The target was FabZ, the 3-hydroxyacyl-[acyl-carrier-protein] dehydratase of Chloroflexus aggregans.

Target sequence: MLSIQEIMALIPHRYPFLLVDRIVELEPGVRAVGEKLVSANEPYFQGHFPGNPIMPGVLILEALAQTGAVAALSLPEHAGKLVLFAGIDGARFKRVVRPGDTLRLEVQLERMRRGIGKGQARATVADQLACEAELLFAVTDPTK

Starting minibinder: SYEEAALSEMLINAKKKGYTEEEIKEELKKFFSHYKNPEVEVSFDEEGDAVFSVRFPEKALNQ

This is the structural model for those sequences.
Amino acid sequence: MLSIQEIMALIPHRYPFLLVDRIVELEPGVRAVGEKLVSANEPYFQGHFPGNPIMPGVLILEALAQTGAVAALSLPEHAGKLVLFAGIDGARFKRVVRPGDTLRLEVQLERMRRGIGKGQARATVADQLACEAELLFAVTDPTK
Amino acid sequence: SYEEAALSEMLINAKKKGYTEEEIKEELKKFFSHYKNPEVEVSFDEEGDAVFSVRFPEKALNQ
Repeated sequence: MLSIQEIMALIPHRYPFLLVDRIVELEPGVRAVGEKLVSANEPYFQGHFPGNPIMPGVLILEALAQTGAVAALSLPEHAGKLVLFAGIDGARFKRVVRPGDTLRLEVQLERMRRGIGKGQARATVADQLACEAELLFAVTDPTK
Repeated sequence: SYEEAALSEMLINAKKKGYTEEEIKEELKKFFSHYKNPEVEVSFDEEGDAVFSVRFPEKALNQ
């Protein structure tokens, strides 16, 4: 279990791009489950869309990526590194996400090779699939 | 545009809505245009939802 402050100690994302409110399950380097409470007062709802608020699909993918980054960076050997987004495989959306929804963000990491990783990512609302994808990322030193 | 900002809505039931793979690929390239030369692939699943993959051959975001 990680609070928002513990998440902020692991990943550099901050308002308005920090999209994971807490971690409810964590197996370092292997798996993380995050939660995001989707609220009407979030900045992207100003333009997306007037009278019809819908969380942008790319931000759902970003929330999944941040959850995966927590799993990867919770390993002591990765402390102080950055996670860089390298690609997306098999991404699909099944449901729109709106204010009042709680996103459950599950990422299962596959074996890391030479700082390149892959994560199986699923976002659900009330146990119904909203988004799934395979996320490709690199773990790298910030001062290369 | 409203359609560009609602990527998830476009991709859900995309085949039934009459979108082609090429049309969806073009829209996804716009979403990822801050990356240099995104390589996009699109298909449809058994429910008619669009499925996509993206690779970023240039590692840095365009500034």

Every structure described here, and every gain, loss or tie, was a computational estimate rather than a measurement.

The first step, F31M+F52L, scored below the starting design, which remained the reference. Phe31, in the binder's second helix, had rested against target Val58. Phe52, in its second strand, had touched target Ile88, Ala91 and Phe93 while pairing with the backbone of Gly90 and Ala91. The variant could not be placed reliably, so a loss of aromatic packing was only a possible explanation.

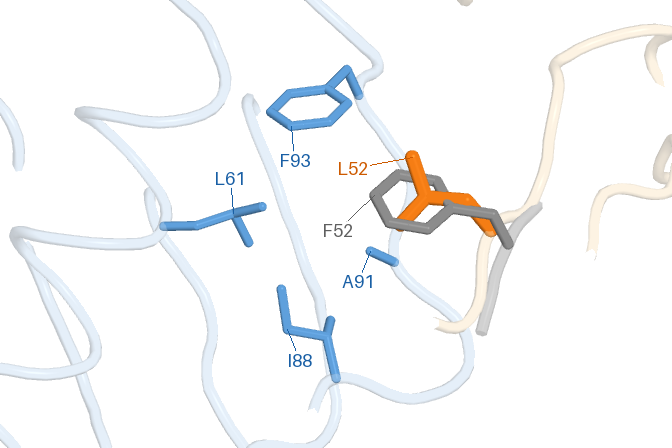
F52L near target Leu61, Ile88, Ala91 and Phe93, with the old side chain gray, the new one orange and target residues blue. Only one of the repeated predictions is pictured each time, with dashes for its possible hydrogen bonds; a bond that most other predictions lack is treated as absent in the text.

A6D+V54I scored far above the start and became the reference. In the binder's N-terminal loop, Ala6 had touched only target Phe49. Asp6 lay against target His48, Phe49, Ile54 and Pro56, and hydrogen-bonded to His48 and the Gly57 backbone, both plausible partners for a carboxylate. On the binder's second strand, Ile54 kept valine's backbone bond to target Ile88 and, being a carbon larger, also packed against it. Either substitution, or both, could have produced the gain.

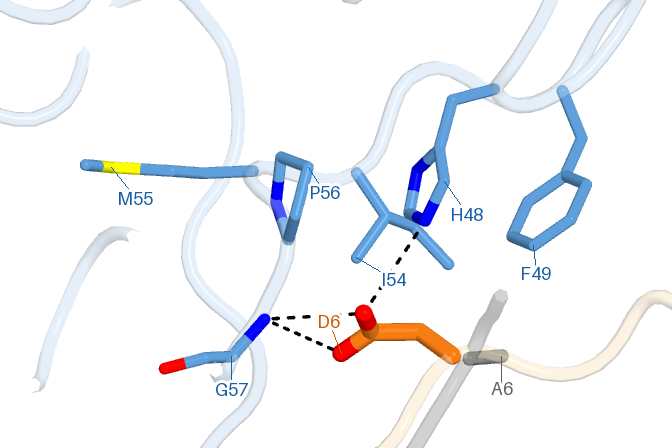
A6D beside target His48, Phe49, Ile54, Pro56 and Gly57.

D6S+A50Q was far inferior by the score and was dropped. It removed the binder's carboxylate beside target His48 and Gly57, and enlarged a strand residue that had only grazed target Ala91 and Arg92. Serine may have been a poor stand-in for aspartate, but there was no trustworthy model of the complex to check.

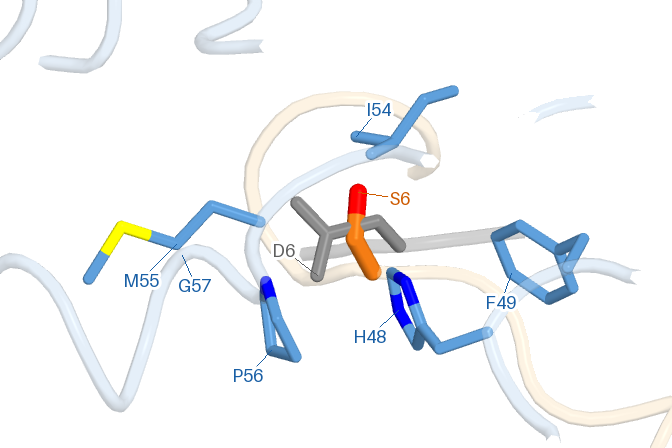
D6S with target His48, Phe49, Pro56 and Gly57.

With I12W+I54L, the design was expected to be a much weaker binder than the reference. The binder's loop residue Ile12 had lain along target Phe93, Lys94 and Arg95, whereas tryptophan held only Lys94, adding a hydrogen bond to its backbone. Binder Leu54 preserved the contacts with target Ile88. The narrower footprint at position 12 seemed the likelier cost, despite some added packing elsewhere.

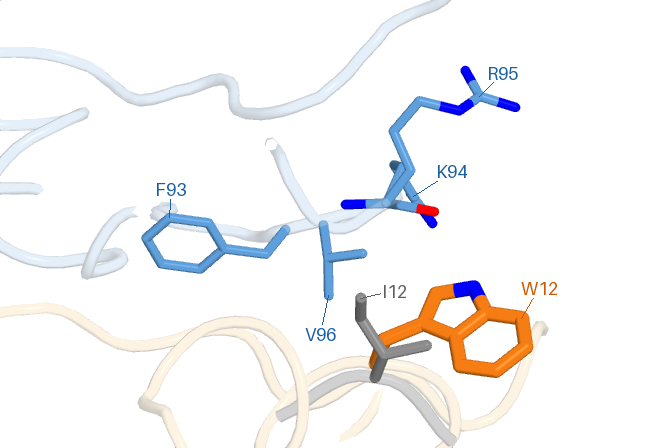
I12W alongside target Phe93, Lys94, Arg95 and Val96.

V51I+F52I, at adjacent positions of the binder's second strand, scored below the reference. Position 51 still touched target Gly90 and Arg92, and position 52 kept its backbone pairing and its contact with target Ala91. Binder Ile54, however, stopped packing against target Ile88, suggesting that the strand sat less snugly.

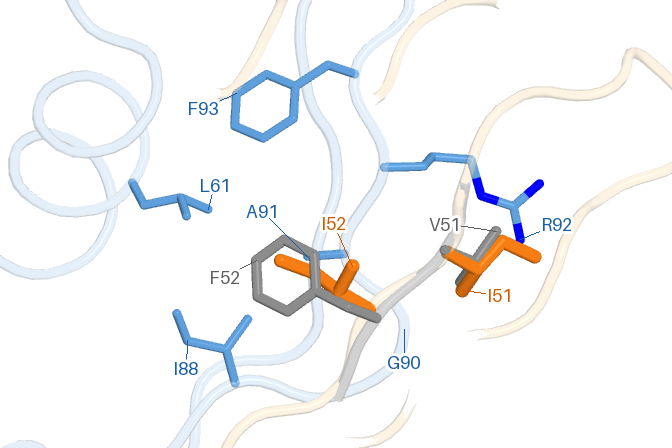
V51I and F52I opposite target Ile88, Gly90, Ala91, Arg92 and Phe93.

The next step, F32M+F52V, was far inferior by the score. Phe32 had reached from the binder's second helix to target Val58 and Ile88, while methionine found no lasting partner. Binder Val52 retained the backbone bonds but lost the packing against target Ala91, and binder Ile54 lost its own against Ile88. Strand pairing apparently needed hydrophobic side chains around it.

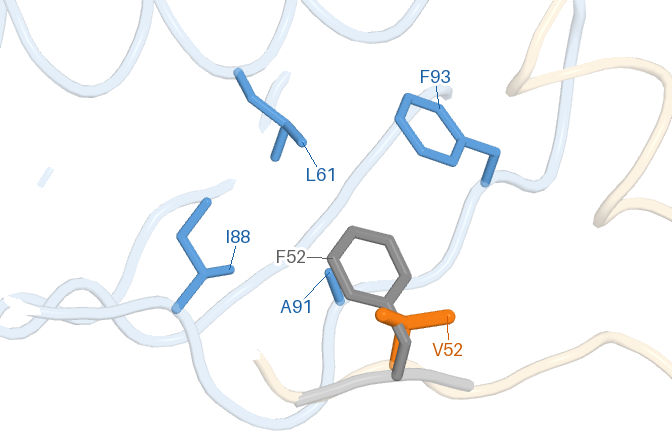
F52V near target Leu61, Ile88, Ala91 and Phe93.

L7V+I12E scored far below the reference. Leu7, in the binder's first helix, had spanned target Gly57, Val58 and Phe93, and the shorter valine held none of them. Glu12 merely brushed target Phe93 and Lys94, forming no salt bridge despite the basic residues nearby. Both substitutions withdrew nonpolar contact from around target Phe93, a plausible reason for the drop.

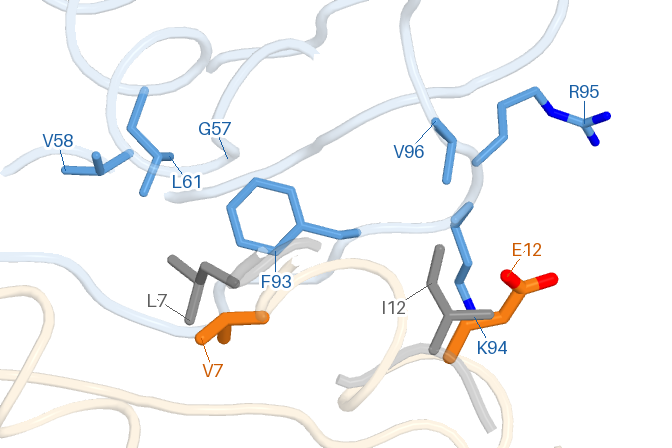
L7V and I12E with target Gly57, Val58, Phe93, Lys94 and Arg95.

R55N+Q63R scored about level with the reference and was not kept. On the binder's second strand, Asn55 gave up arginine's salt bridge to target Asp89 and only skimmed Ala86, Gly87 and Leu136. At the previously unengaged binder C-terminus, Arg63 hardly reached target Glu62. The salt bridge therefore appeared dispensable.

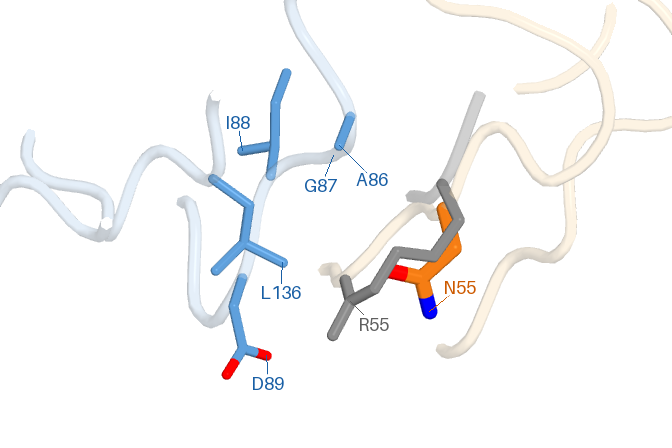
R55N near target Ala86, Gly87, Asp89 and Leu136.

D49A+S53N, both in the binder's second strand, was expected to give a weaker binder. Ala49 lost aspartate's salt bridge to target Lys94. Asn53 kept serine's hydrogen bond to the target Gly90 backbone and added contact with Asp89. The missing charge pair was the more obvious suspect, though it was not tested alone.

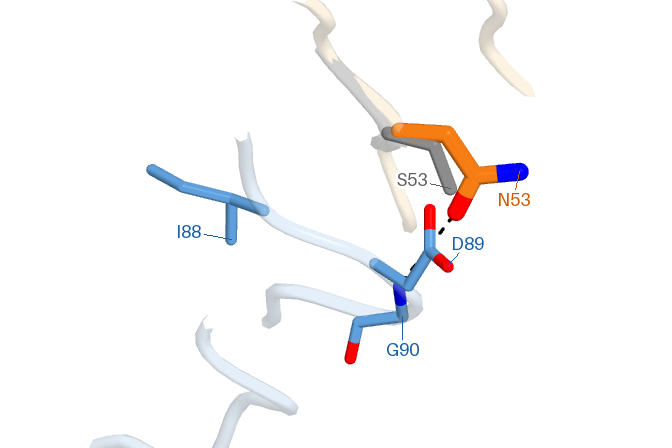
S53N beside target Ile88, Asp89 and Gly90.

D6N+L11F was far inferior to the reference by the score. Asparagine is nearly the shape of aspartate but uncharged, and binder Asn6 lost the hydrogen bonds to target His48 and Gly57, touching only Phe49. In the first helix, Phe11 met target Phe93 as leucine had. Packing nearby shifted, with binder Leu7 leaving Phe93 and binder Phe52 reaching it and target Leu61.

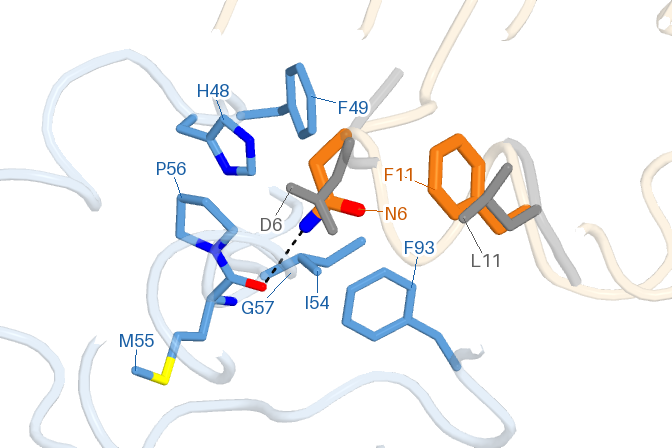
D6N and L11F with target His48, Phe49, Gly57 and Phe93.

E4K+D6N scored far below the reference. The binder's loop position 4 scarcely touched target Phe49 with either charge. Asn6 this time lay against target His48, Phe49 and Ile54 but again lacked the hydrogen bonds, and binder Ile54 lost its packing against target Ile88. Together, the asparagine variants suggested that the carboxylate itself mattered, although each carried another substitution.

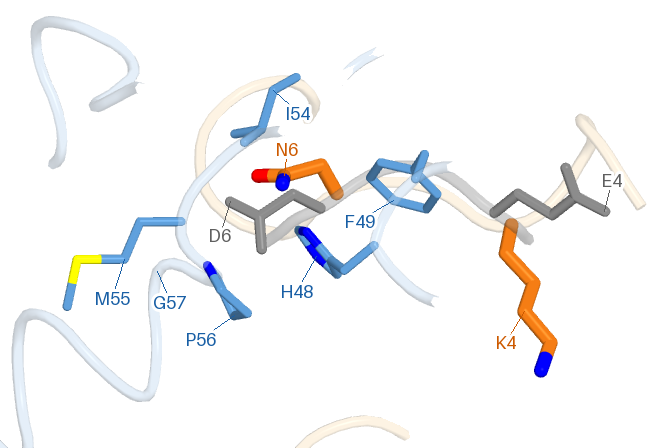
E4K and D6N near target His48, Phe49, Ile54 and Gly57.

F32Y+R55F was superior by the score, and both substitutions entered the reference. Binder Tyr32 kept an aromatic ring against target Val58 and Ile88. Phe55 exchanged the salt bridge for packing against target Asp89 and Leu136, while binder Ser53 gained a hydrogen bond to Asp89 and Phe52 gained contact with Ile88. The ring may have covered nonpolar surface while the serine supplied the acid with a polar partner, but the tyrosine's share could not be separated.

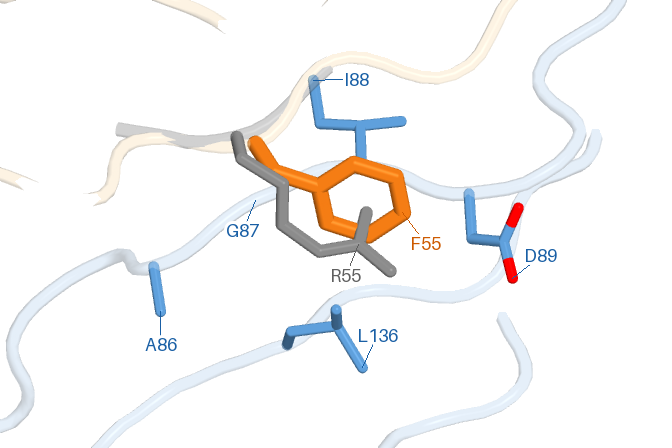
R55F beside target Gly87, Ile88, Asp89 and Leu136.

E9Y+F31L was expected to be a stronger binder and became the reference in turn. In the binder's first helix, Glu9 had touched target Ile54, and tyrosine extended to Val96 as well, a reasonable setting for a ring. Binder Tyr2 and Glu3 also settled against target Phe49, with Glu3 hydrogen-bonding to Asn52. These gains presumably outweighed the contact with target Val58 that Leu31 gave up.

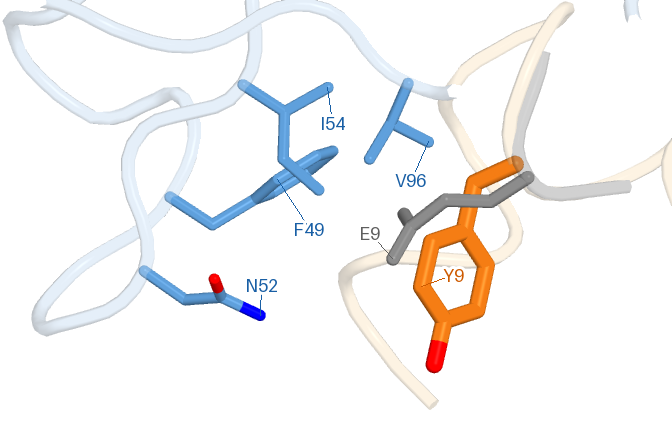
E9Y among target Phe49, Asn52, Ile54 and Val96.

D6Y+I54Y scored far below this new reference. Binder Asp6 had been tucked against target His48 and Phe49 and bonded to the Gly57 backbone, while binder Ile54 had lain against target Ile88. Tyrosine may have been too bulky at either site, but the variant's placement was too uncertain to show it.

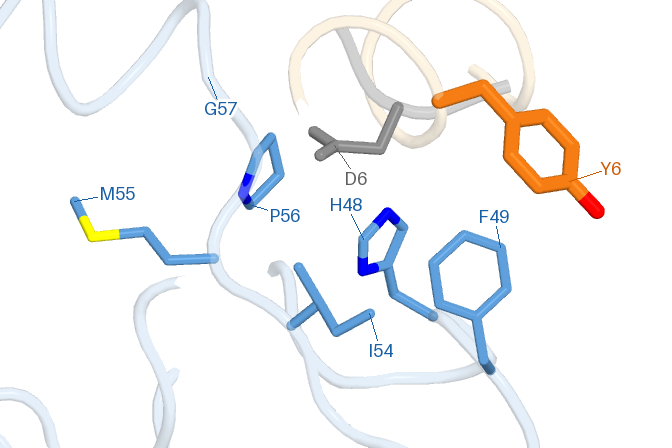
D6Y with target His48, Phe49, Pro56 and Gly57.

L11F+F56Y was far inferior by the score. Binder Phe11 still touched target Phe93, and Tyr56, in the second strand, kept phenylalanine's packing along target Phe85, Ala86 and Gly87 and its backbone bond to Ala86. The losses lay elsewhere, as binder Ala5, Leu7 and Tyr9 parted from target Phe49, Gly57 and Ile54, respectively. Both Phe11 variants had now disturbed Leu7, hinting that the ring crowded the first helix.

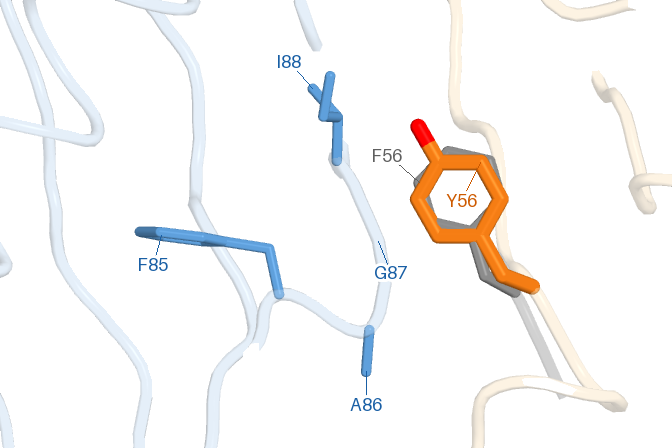
F56Y along target Phe85, Ala86, Gly87 and Ile88.

L31F+L61A left the score essentially unchanged, and the reference stood. Restoring binder Phe31 recovered the contact with target Val58, while position 61, in the binder's tail, had no persistent contact with either side chain. Reaching Val58 from position 31 thus seemed to count for little.

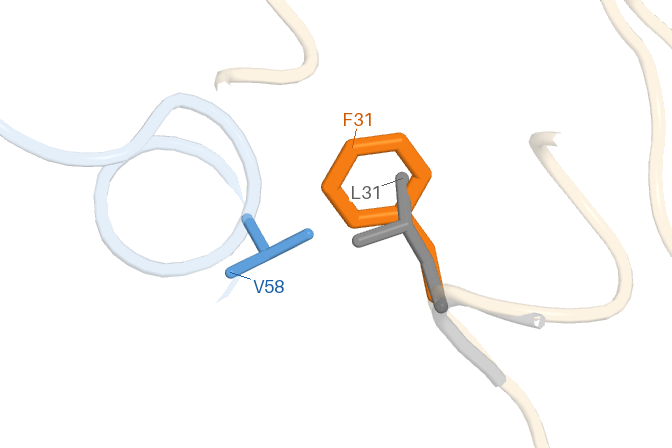
L31F next to target Val58.

Y9I+V51W was expected to make a much weaker binder. Binder Ile9 kept target Ile54 but no longer reached Val96, and binder Glu3 and Ala5 lost packing against target Ile54 and Phe49, respectively. Trp51 touched target Gly90 and Arg92 just as valine had, finding no new partner for its bulk. A loosened N-terminal segment was a possible cause, even though Asp6 regained its bond to target His48.

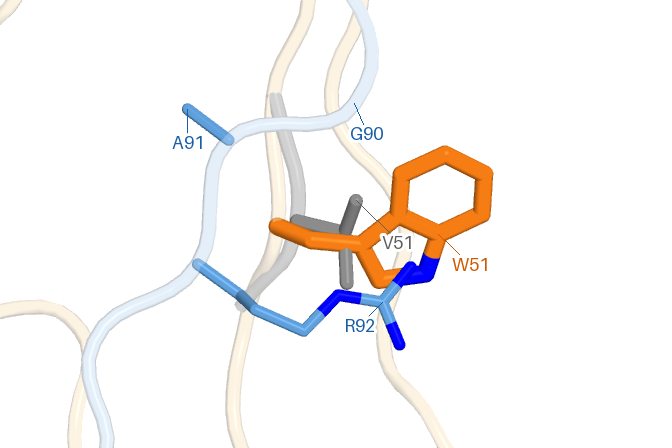
V51W opposite target Gly90, Ala91 and Arg92.

E3I+V51A scored far below the reference. In the binder's opening loop, Ile3 stayed against target Phe49 and Ile54 but lost glutamate's packing and hydrogen bond with Asn52. Binder Ala51 kept target Arg92 and lost Gly90, and Ala5 and Tyr9 also shed contacts. Either the missing polar group or the trimmed strand residue could have been responsible.

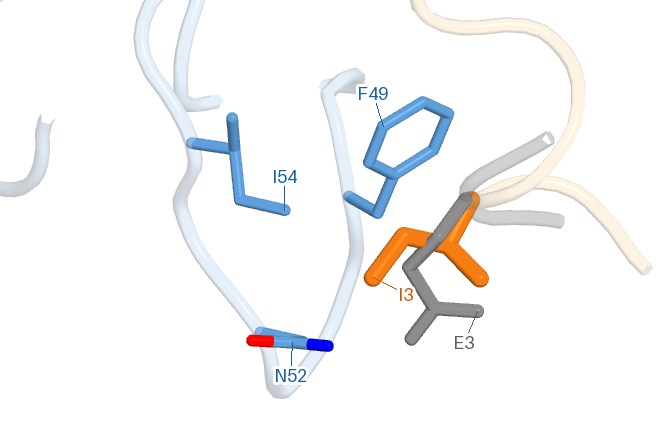
E3I near target Phe49, Asn52 and Ile54.

S8I+E47L was far inferior by the score. Ser8, in the binder's first helix, had sat against target Phe93, and the loop residue Glu47 had formed a salt bridge with target Lys94. Crowding and a lost charge pair were both conceivable, but no dependable arrangement of the complex emerged to distinguish them.

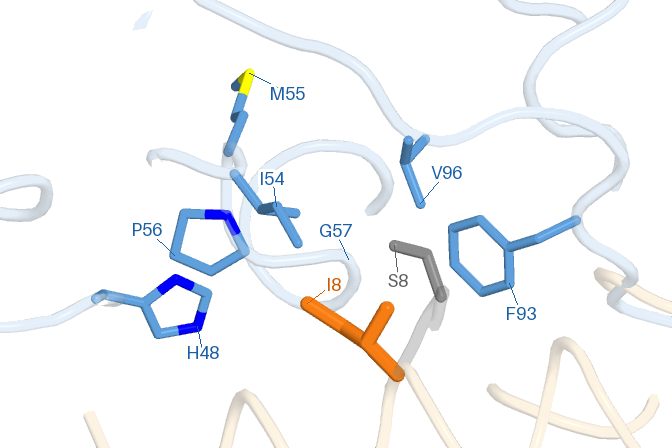
S8I, with the variant overlaid on the earlier design's pose, near target Ile54, Pro56, Phe93 and Val96.

The best design overall carried A6D+E9Y+F31L+F32Y+V54I+R55F. It scored far above the start, and its interface was predicted with confidence.

Final sequence: SYEEADLSYMLINAKKKGYTEEEIKEELKKLYSHYKNPEVEVSFDEEGDAVFSIFFPEKALNQ

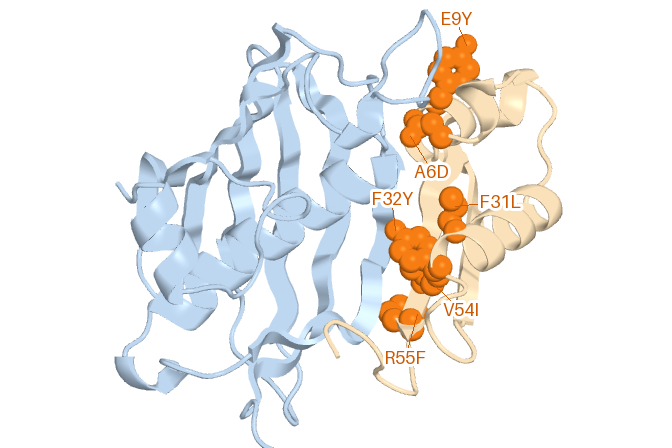
The whole final complex, with the target pale blue, the binder pale orange and the side chains that differ from the start as orange spheres.

The predictions favored a binder whose strand paired, through positions 52, 54 and 56, with the target backbone from Ala86 to Ala91. The preferred side chains there were mostly hydrophobic: Val51, Phe52, Ile54, Phe55 and Phe56, with Ser53 bonding to target Asp89 and an aromatic ring at binder position 32 covering target Val58 and Ile88. Toward the binder's N-terminus, they favored Asp6 at target His48 and Gly57, Glu3 at Asn52, and Tyr9 across Ile54 and Val96. Binder Leu7, Leu11, Ile12 and a small Ser8 surrounded target Phe93, while acids at binder positions 45, 47 and 49 faced target Lys94, with Asp45 also reaching Arg92.

Because substitutions came in pairs, preferences at single positions remained inferences. Binder position 31 appeared tolerant of leucine or phenylalanine, and position 55 did not seem to need a charge. The predictions went against designs that replaced Asp6, even with asparagine, removed the rings at 9, 32 or 52, shortened Leu7, exchanged Ile12 or Val51, added bulk at 8 or 11, or stripped away an acid facing target Lys94.